# Fitting a nanobody to a molybdopterin synthase sulfur carrier subunit

This site mixes two kinds of chemistry. Hydrophobic side chains on the target's strands and loops lie among acidic residues and a helical arginine, so a binder has to bury nonpolar surface while accommodating the charges around it. The target is the sulfur carrier subunit of molybdopterin synthase from *Rhodopirellula* sp. All structures and binding effects here come from computation, not measurement.

Target sequence: MIIEVLLFAAARELTGREAVQVEVEVSTPRQHGTAGTDISASGEGESAGEESAACVRASCIRQALMQQCPELQPLLPSCRIAVDCEYVGPDARVRPGAEVALIPPVSGG

Starting nanobody: QVQLQESGGGLVQAGGSLRLSCAASGNTERLYDLGWYRQAPGKEREFVAAINRRKYPIYADSVKGRFTISRDNAKNTVYLQMNSLKPEDTAVYYCASLTPDYWGQGTQVTVSS

Predicted structure:
């Protein structure tokens, strides 16, 4: 999945770009026990109604930025990630089409 | 070069509203991230809000939900709508490019209780 990440302030300055695109591996849909040859088990029947199966975590976006945008490496640990204008933690789920931004420290200018 | 000029400051009662404007002139093609900082007497200057050319806003936690930043790229103008003002919002408000090359002169906002 390709995620566009908007770059603010020092992040834009370091890259010379207002946004970057990073490739992030999409989350796998099944996360149940791997044990068991349970015949009545959840063969497939996955219901992906609400939270969509095609999501990535914010930490995966940060890691993709670290790997694919080396100019950002010194800055990334101090940056926050925003999704749809809300700062998020590393476990936040990010849908395709969400607005993602990388926000470096902005205090004091 | 670029000049940033603030307007709209003044005196307002707590709970009131003000709208600040910042007009950019000159070579504005490098104005990617524009925003507002503020400095109260005896305090360090602090970030308030910023908005990029794609109109994506960011806010300091202290003003989120009360302030709204917006931008008119055709006029090279950024706006800060300040609602539910508190005495703690009293400060000189500066328009700035987040790239550190350009600052306005500041406009005073005073919130009386």
């Amino acid at each position: 999945m390709i995620i566009e990440v908007l770059l603010f302030a020092a992040a834009r300055e370091l890259t010379g770009r207002e946004a970057v695109q990073v490739e992030v591996e999409v989350s796998t849909p099944r996360q149940h026990g791997t044990a068991g040859t349970d015949i009545s088990a959840s063969g497939e029947g996955e219901s992906a109604g609400e939270e969509s199966a095609a999501c990535v975590r914010a930490s995966c976006i940060r890691q993709a930025l670290m790997q694919q945008c080396p100019e950002l490496q010194p800055l990334l640990p101090s940056c926050r990630i925003a999704v749809d204008c809300e700062y998020v933690g590393p476990d936040a789920r990010v849908r395709p089409g969400a607005e993602v931004a990388l926000i470096p420290p902005v205090s004091g200018g | 070069q670029v000049q940033l000029q603030e307007s709209g400051g003044g005196l307002v009662q707590a709970g009131g509203s003000l709208r600040l404007s910042c007009a950019a002139s000159g070579n504005t093609e490098r104005l990617y991230d524009l925003g507002w900082y503020r400095q109260a007497p005896g305090k360090e200057r602090e970030f308030v809000a910023a908005i990029n050319r794609r109109k994506y806003p960011i806010y300091a936690d202290s003003v989120k939900g009360r302030f709204t930043i917006s931008r008119d790229n055709a006029k090279n103008t950024v706006y800060l709508q300040m609602n539910s003002l508190k005495p703690e919002d009293t400060a000189v408000y500066y328009c700035a490019s987040l790239t550190p090359d350009y600052w306005g002169q500041g406009t005073q906002v005073t919130v009386s209780s």

Numbering runs sequentially along each chain, without an antibody scheme. Every substitution is in the nanobody, and each mutant is made from and compared with the parent, the best design up to that point.

## 1. Y56R

Y56R is predicted to weaken binding sharply. In the parent, this CDR2 tyrosine packs against the target's L6, F8, C85, E99 and A101 and hydrogen-bonds to the C85 backbone. The mutant cannot be placed reliably on the target. A flexible, charged arginine is probably a poor replacement for a ring on this largely nonpolar patch, even with E99 nearby.

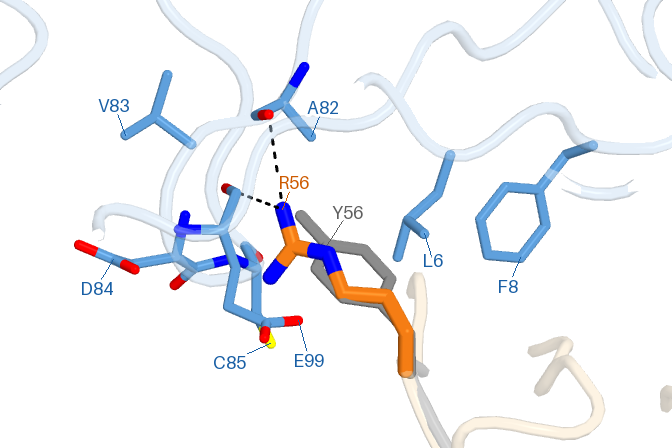
Y56R, with the old side chain in gray, the new one in orange and target residues, including L6, F8, C85 and E99, in blue. Only one of the repeated predictions is pictured each time, with dashes for its possible hydrogen bonds; the description keeps to bonds found in a majority of the models.

## 2. I58T

Following I58T, the nanobody is expected to bind much more weakly. I58, also in CDR2, rests against the target's F8 and I103, and with threonine no convincing binding mode emerges. Threonine keeps the branched shape but is smaller and polar, which suggests that this spot needs hydrophobic bulk.

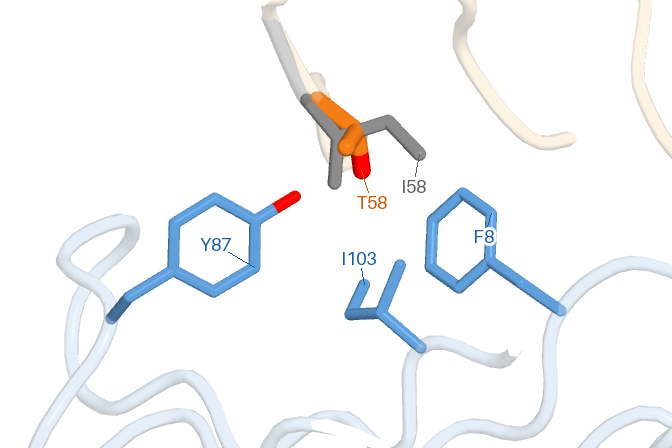
I58T laid onto the parent's pose, near target F8, Y87 and I103.

## 3. Y56F/T99M

With Y56F/T99M, the modelled association improves, and this mutant becomes the parent. F56 gives up the tyrosine's hydrogen bond but keeps its packing and adds the target's A82. In CDR3, T99 touched only target E13, whereas M99 also reaches A9 and A10 and hydrogen-bonds through its backbone to R12. Framework W103 loses contact with target G109. Broader nonpolar packing may explain the gain, but either substitution could be responsible.

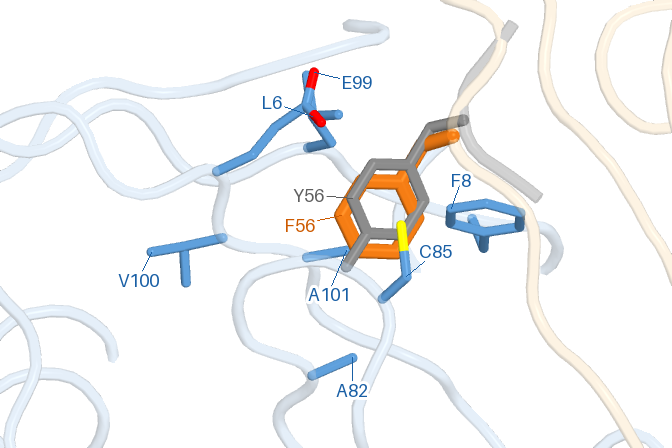
Y56F among target L6, F8, A82, C85, E99 and A101.

## 4. D33E/F56N

D33E/F56N greatly weakens predicted binding, leaving no dependable model of the complex. The parent's D33, in CDR1, packs on target F8, hydrogen-bonds to the A9 backbone and forms a salt bridge with R12. Glutamate preserves that charge, while asparagine replaces the ring at 56 with a small polar amide. F56N is thus the likelier cause, though this pair cannot establish it.

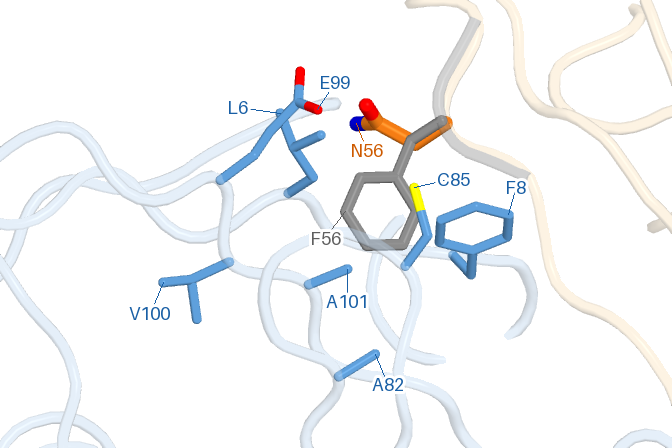
F56N superimposed on the parent's pose, beside target L6, F8, C85 and A101.

## 5. F56M

Following F56M, the nanobody is predicted to bind more weakly. Methionine still meets the target's L6, C85, E99 and A101 but loses F8 and A82. New framework packing, of Y37 on target V106 and K64 on target E86, does not compensate. Hydrophobicity alone appears insufficient, and a flat ring probably covers this patch better.

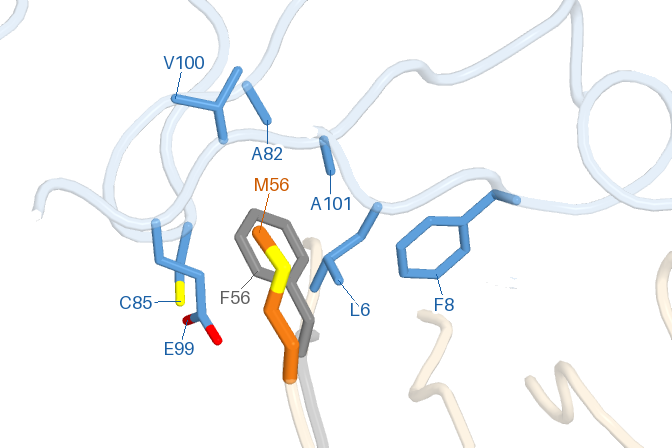
F56M with target L6, F8, A82, C85, E99 and A101.

## 6. L31I/D33E

With L31I/D33E, the computed association improves, and both substitutions are carried forward. Neither leucine nor isoleucine at CDR1 position 31 holds a steady target contact, and E33 engages the target's F8, A9 and R12 just as D33 did. The contacts therefore do not explain the gain. Glutamate is evidently acceptable here, which points further to F56N as the problem in mutant 4.

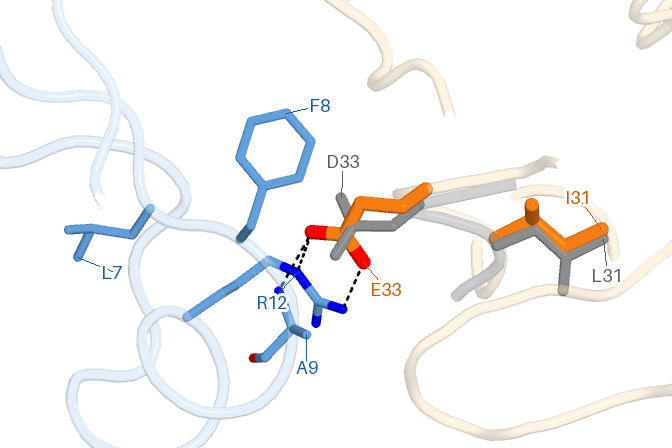
L31I/D33E near target L7, F8, A9 and R12.

## 7. F56W

F56W weakens binding in the model. Tryptophan keeps all of phenylalanine's packing partners and adds a hydrogen bond to target E99, so the loss is not evident from the contacts. The larger ring may simply fit less comfortably.

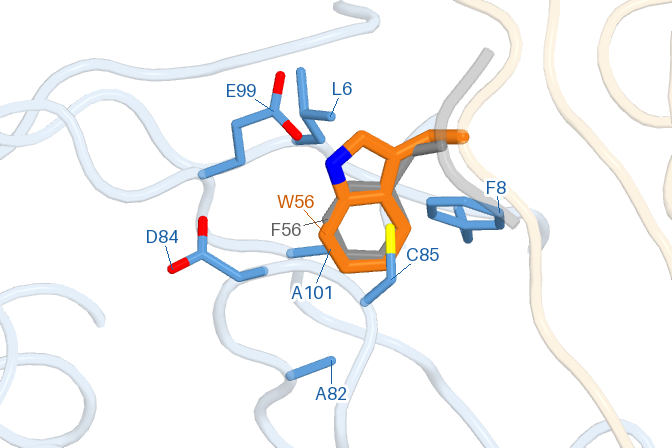
F56W against target L6, F8, A82, C85 and E99.

## 8. M99T

Following M99T, the nanobody is expected to bind about as strongly as before, and the parent keeps M99. Threonine loses the target's A10 but retains A9, E13 and the backbone hydrogen bond to R12, and adds a further hydrogen bond to R12. Polar contact may offset the lost packing. This reversion hints that Y56F mattered more in mutant 3, although the background has since changed.

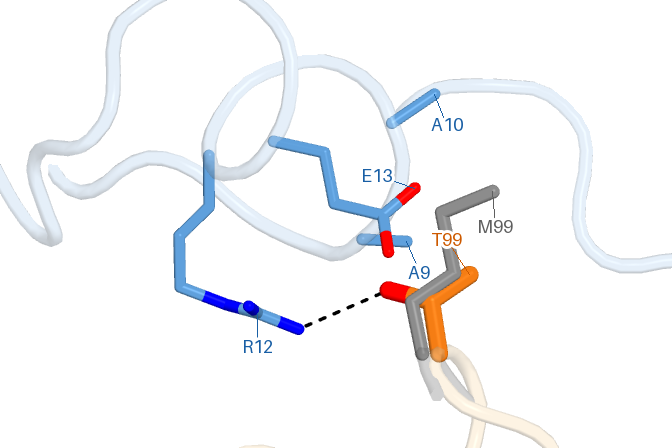
M99T beside target A9, A10, R12 and E13.

## 9. Y32D

With Y32D, the predicted association deteriorates. Y32, in CDR1, lies against the target's R12 and E18. Aspartate forms a salt bridge with R12 but also brings negative charge close to E18. The nanobody's R53 loses its bridge to E18, while its R30 gains one to target E13. Repulsion and the broken bridge plausibly outweigh the new ion pairs.

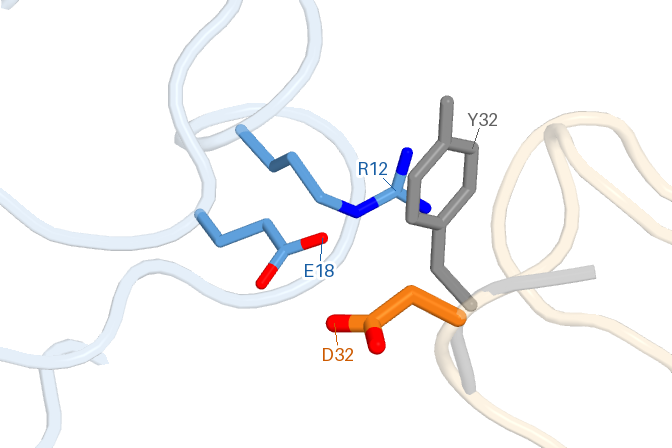
Y32D with target R12 and E18.

## 10. Y32D/R53L

Y32D/R53L is predicted to weaken binding. D32 again pairs with target R12 while sitting near E18, and leucine at CDR2 position 53 makes no lasting contact where arginine bridged to E18. The like charges remain close, and since Y32D is already unfavorable alone, the cost of R53L is unclear.

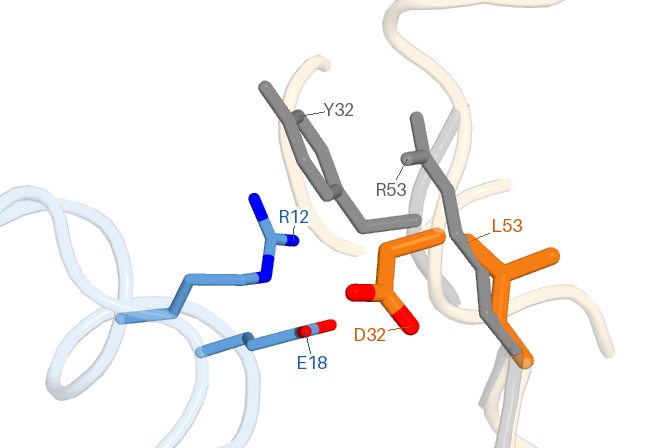
Y32D/R53L near target R12 and E18.

## 11. M99W

Following M99W, the modelled nanobody binds more weakly. Tryptophan keeps the target's A9 and E13 and the backbone bond to R12, loses A10, and gains a hydrogen bond to E13. Threonine also lost A10 without penalty, so the indole's bulk against the helix is the more plausible explanation.

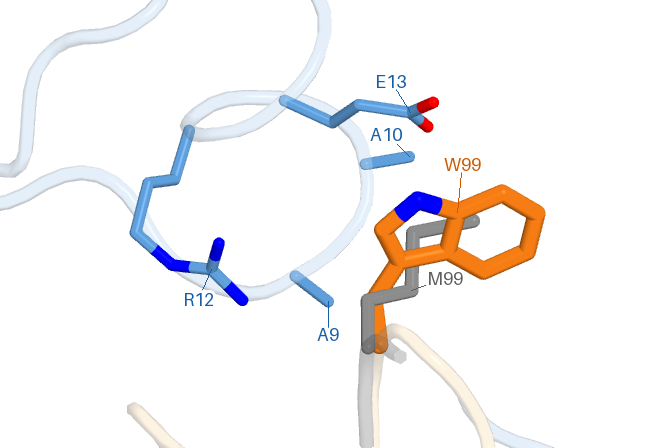
M99W beside target A9, A10, R12 and E13.

## 12. Y32G

With Y32G, the computed association seems to hold, and the parent keeps Y32. Glycine only grazes target R12 and no longer reaches E18. The nanobody's R30 gains a backbone hydrogen bond to R12, while its L98 loses target A9. The ring appears dispensable, which supports charge as the trouble with Y32D.

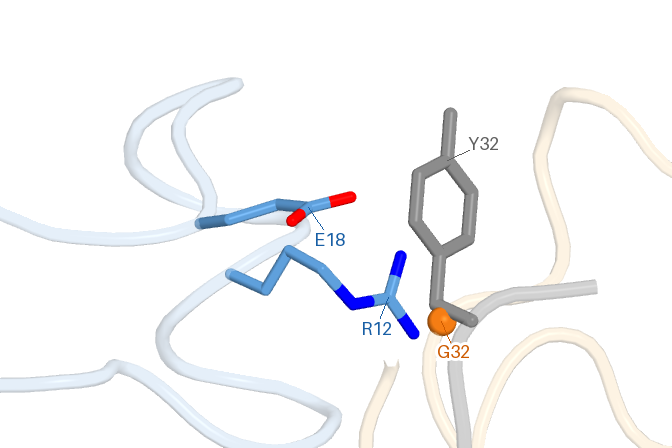
Y32G with target R12 and E18.

## 13. R54I

R54I severely weakens predicted binding. This CDR2 arginine packs on the target's L6 and forms a salt bridge with E4 on the same strand. Isoleucine preserves the L6 contact but cannot pair with E4, so the charge appears to be the important contribution.

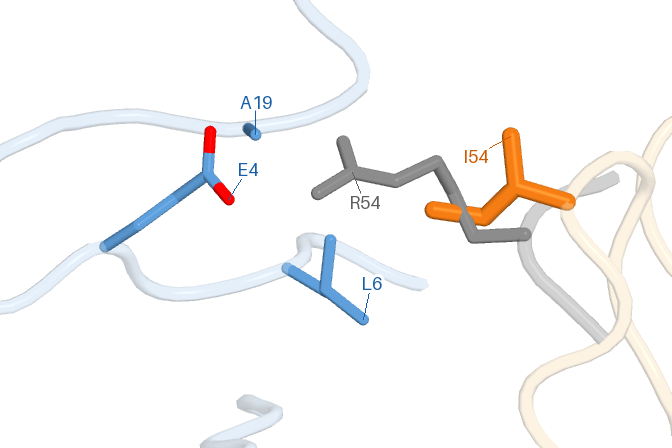
R54I near target E4, L6 and A19.

## 14. I58Y/M99L

Following I58Y/M99L, the nanobody is expected to bind far more weakly, and no trustworthy complex is found. The parent's I58 packs on target F8 and I103, and its M99 on A9, A10 and E13. Tyrosine may be too large for the first site, but leucine's effect at the second cannot be separated from it.

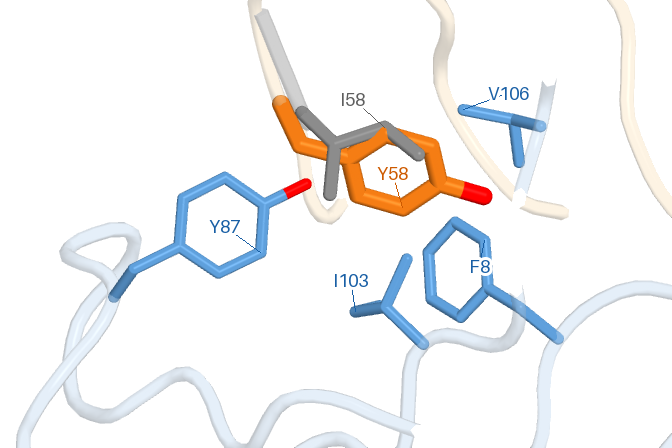
I58Y laid onto the parent's pose, near target F8, Y87, I103 and V106.

## 15. Y32L/F56V

With Y32L/F56V, the predicted association deteriorates sharply, and the binding mode becomes uncertain. The pair removes one ring from target R12 and E18 and another from the patch around L6 and F8. Position 32 tolerated even glycine, so suspicion falls on V56, which is probably too short to cover that patch.

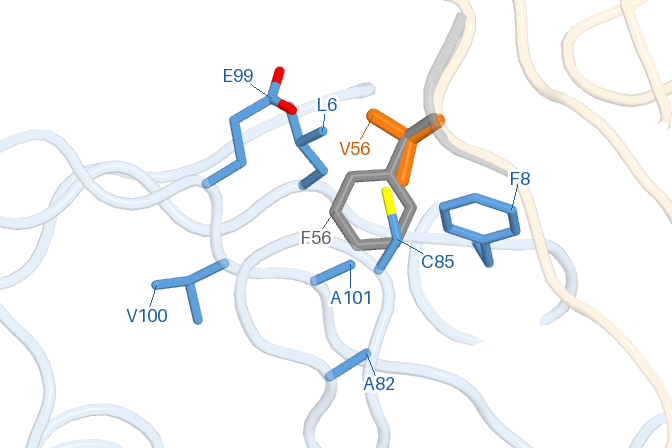
F56V superimposed on the parent's pose, beside target L6, F8, C85 and A101.

## 16. Y32H/E33D

Y32H/E33D weakens computed binding. Histidine keeps target R12 but loses E18, while D33 has the same contacts with F8, A9 and R12 as E33. Glutamate's extra reach may give better geometry, consistent with mutant 6, but neither mutant isolates it.

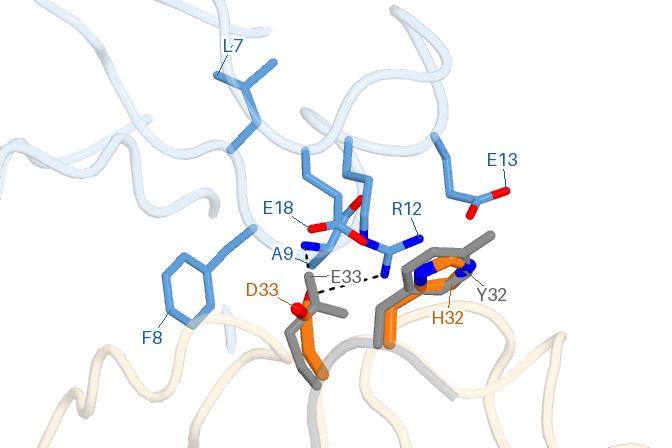
Y32H/E33D near target F8, A9, R12 and E18.

## 17. R53F/L98R

Following R53F/L98R, the nanobody is predicted to bind much more weakly and has no well-defined position on the target. Phenylalanine cannot reproduce R53's salt bridge to target E18. In CDR3, arginine replaces a leucine that packed on target A9, and may be repelled by nearby R12. Either substitution could account for the loss.

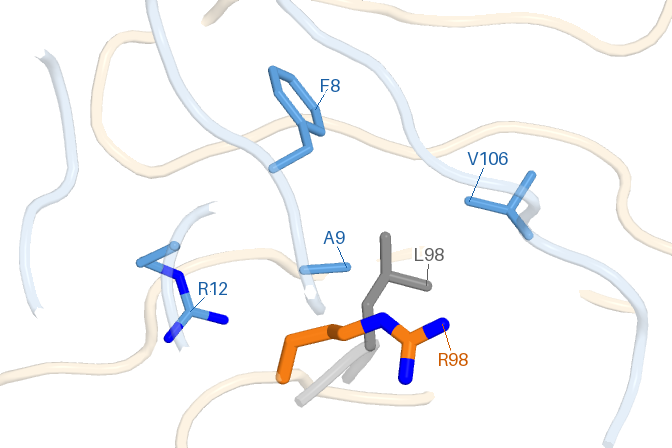
L98R laid onto the parent's pose, near target F8, A9, R12 and V106.

## 18. P57Y

With P57Y, the modelled association improves, and this mutant becomes the parent. Tyrosine packs on target C85, as proline did, but its CDR2 neighbors change partners: F56 adds V100, and I58 exchanges F8 for Y87. L98 loses target A9. Removing proline's backbone constraint may let the loop settle better, or the ring itself may help.

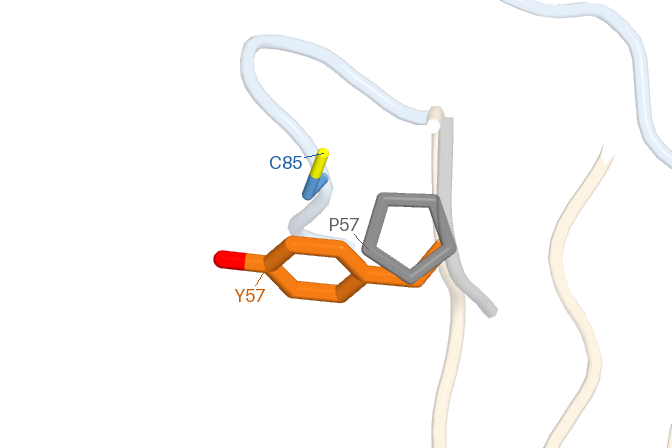
P57Y against target C85.

## 19. Y32H

Y32H leaves predicted binding essentially unchanged, so Y32 stays. Histidine packs on target R12 and E18, as tyrosine does, and adds a hydrogen bond to E18 with no clear benefit. This suggests that E33D caused the loss in mutant 16, although that mutant still had P57.

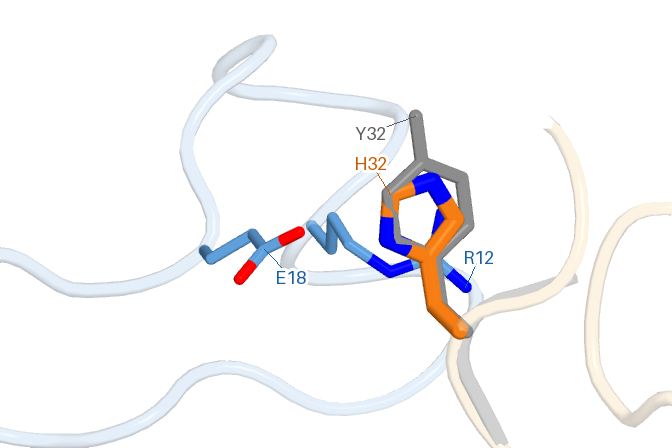
Y32H with target R12 and E18.

## What this target wants from a binder

The best design is mutant 18, which carries L31I/D33E/Y56F/P57Y/T99M. Its interface is modelled with confidence, and it is predicted to bind far better than the starting nanobody.

Final sequence: QVQLQESGGGLVQAGGSLRLSCAASGNTERIYELGWYRQAPGKEREFVAAINRRKFYIYADSVKGRFTISRDNAKNTVYLQMNSLKPEDTAVYYCASLMPDYWGQGTQVTVSS

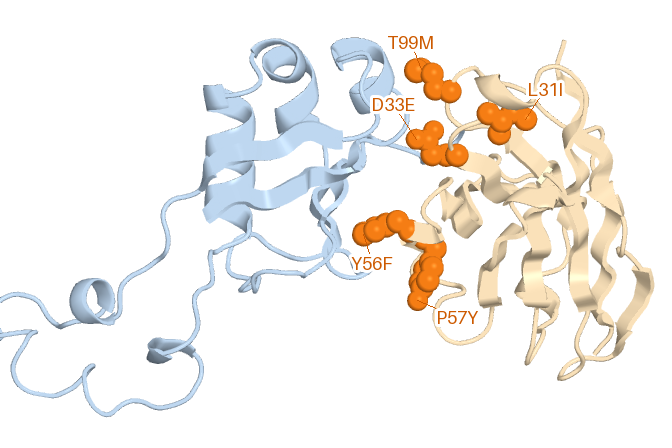
The final complex, with the target in pale blue, the nanobody in pale orange and side chains that differ from the start as orange spheres.

The predictions favor a hydrophobic core supplied by CDR2. Position 56 does best as phenylalanine, covering the target's L6, F8, A82 and A101. Isoleucine suits 58, against target I103 and Y87, and tyrosine is preferred to proline at 57, against C85.

Around that core, they favor complementary charges: R54 for the target's E4, and an acid at 33, probably glutamate, for R12. R53 and framework K64 pair with target E18 and E86, though neither was tested alone. Position 32 accepts tyrosine, histidine or glycine, and 99 accepts methionine or threonine.

The models argue against nonaromatic or oversized side chains at 56, threonine and possibly tyrosine at 58, loss of the charge at 54, tryptophan at 99, and an acid at 32 beside the target's E18. An added hydrogen bond or salt bridge is not enough to improve predicted binding when the side chain's size or charge is at odds with its surroundings.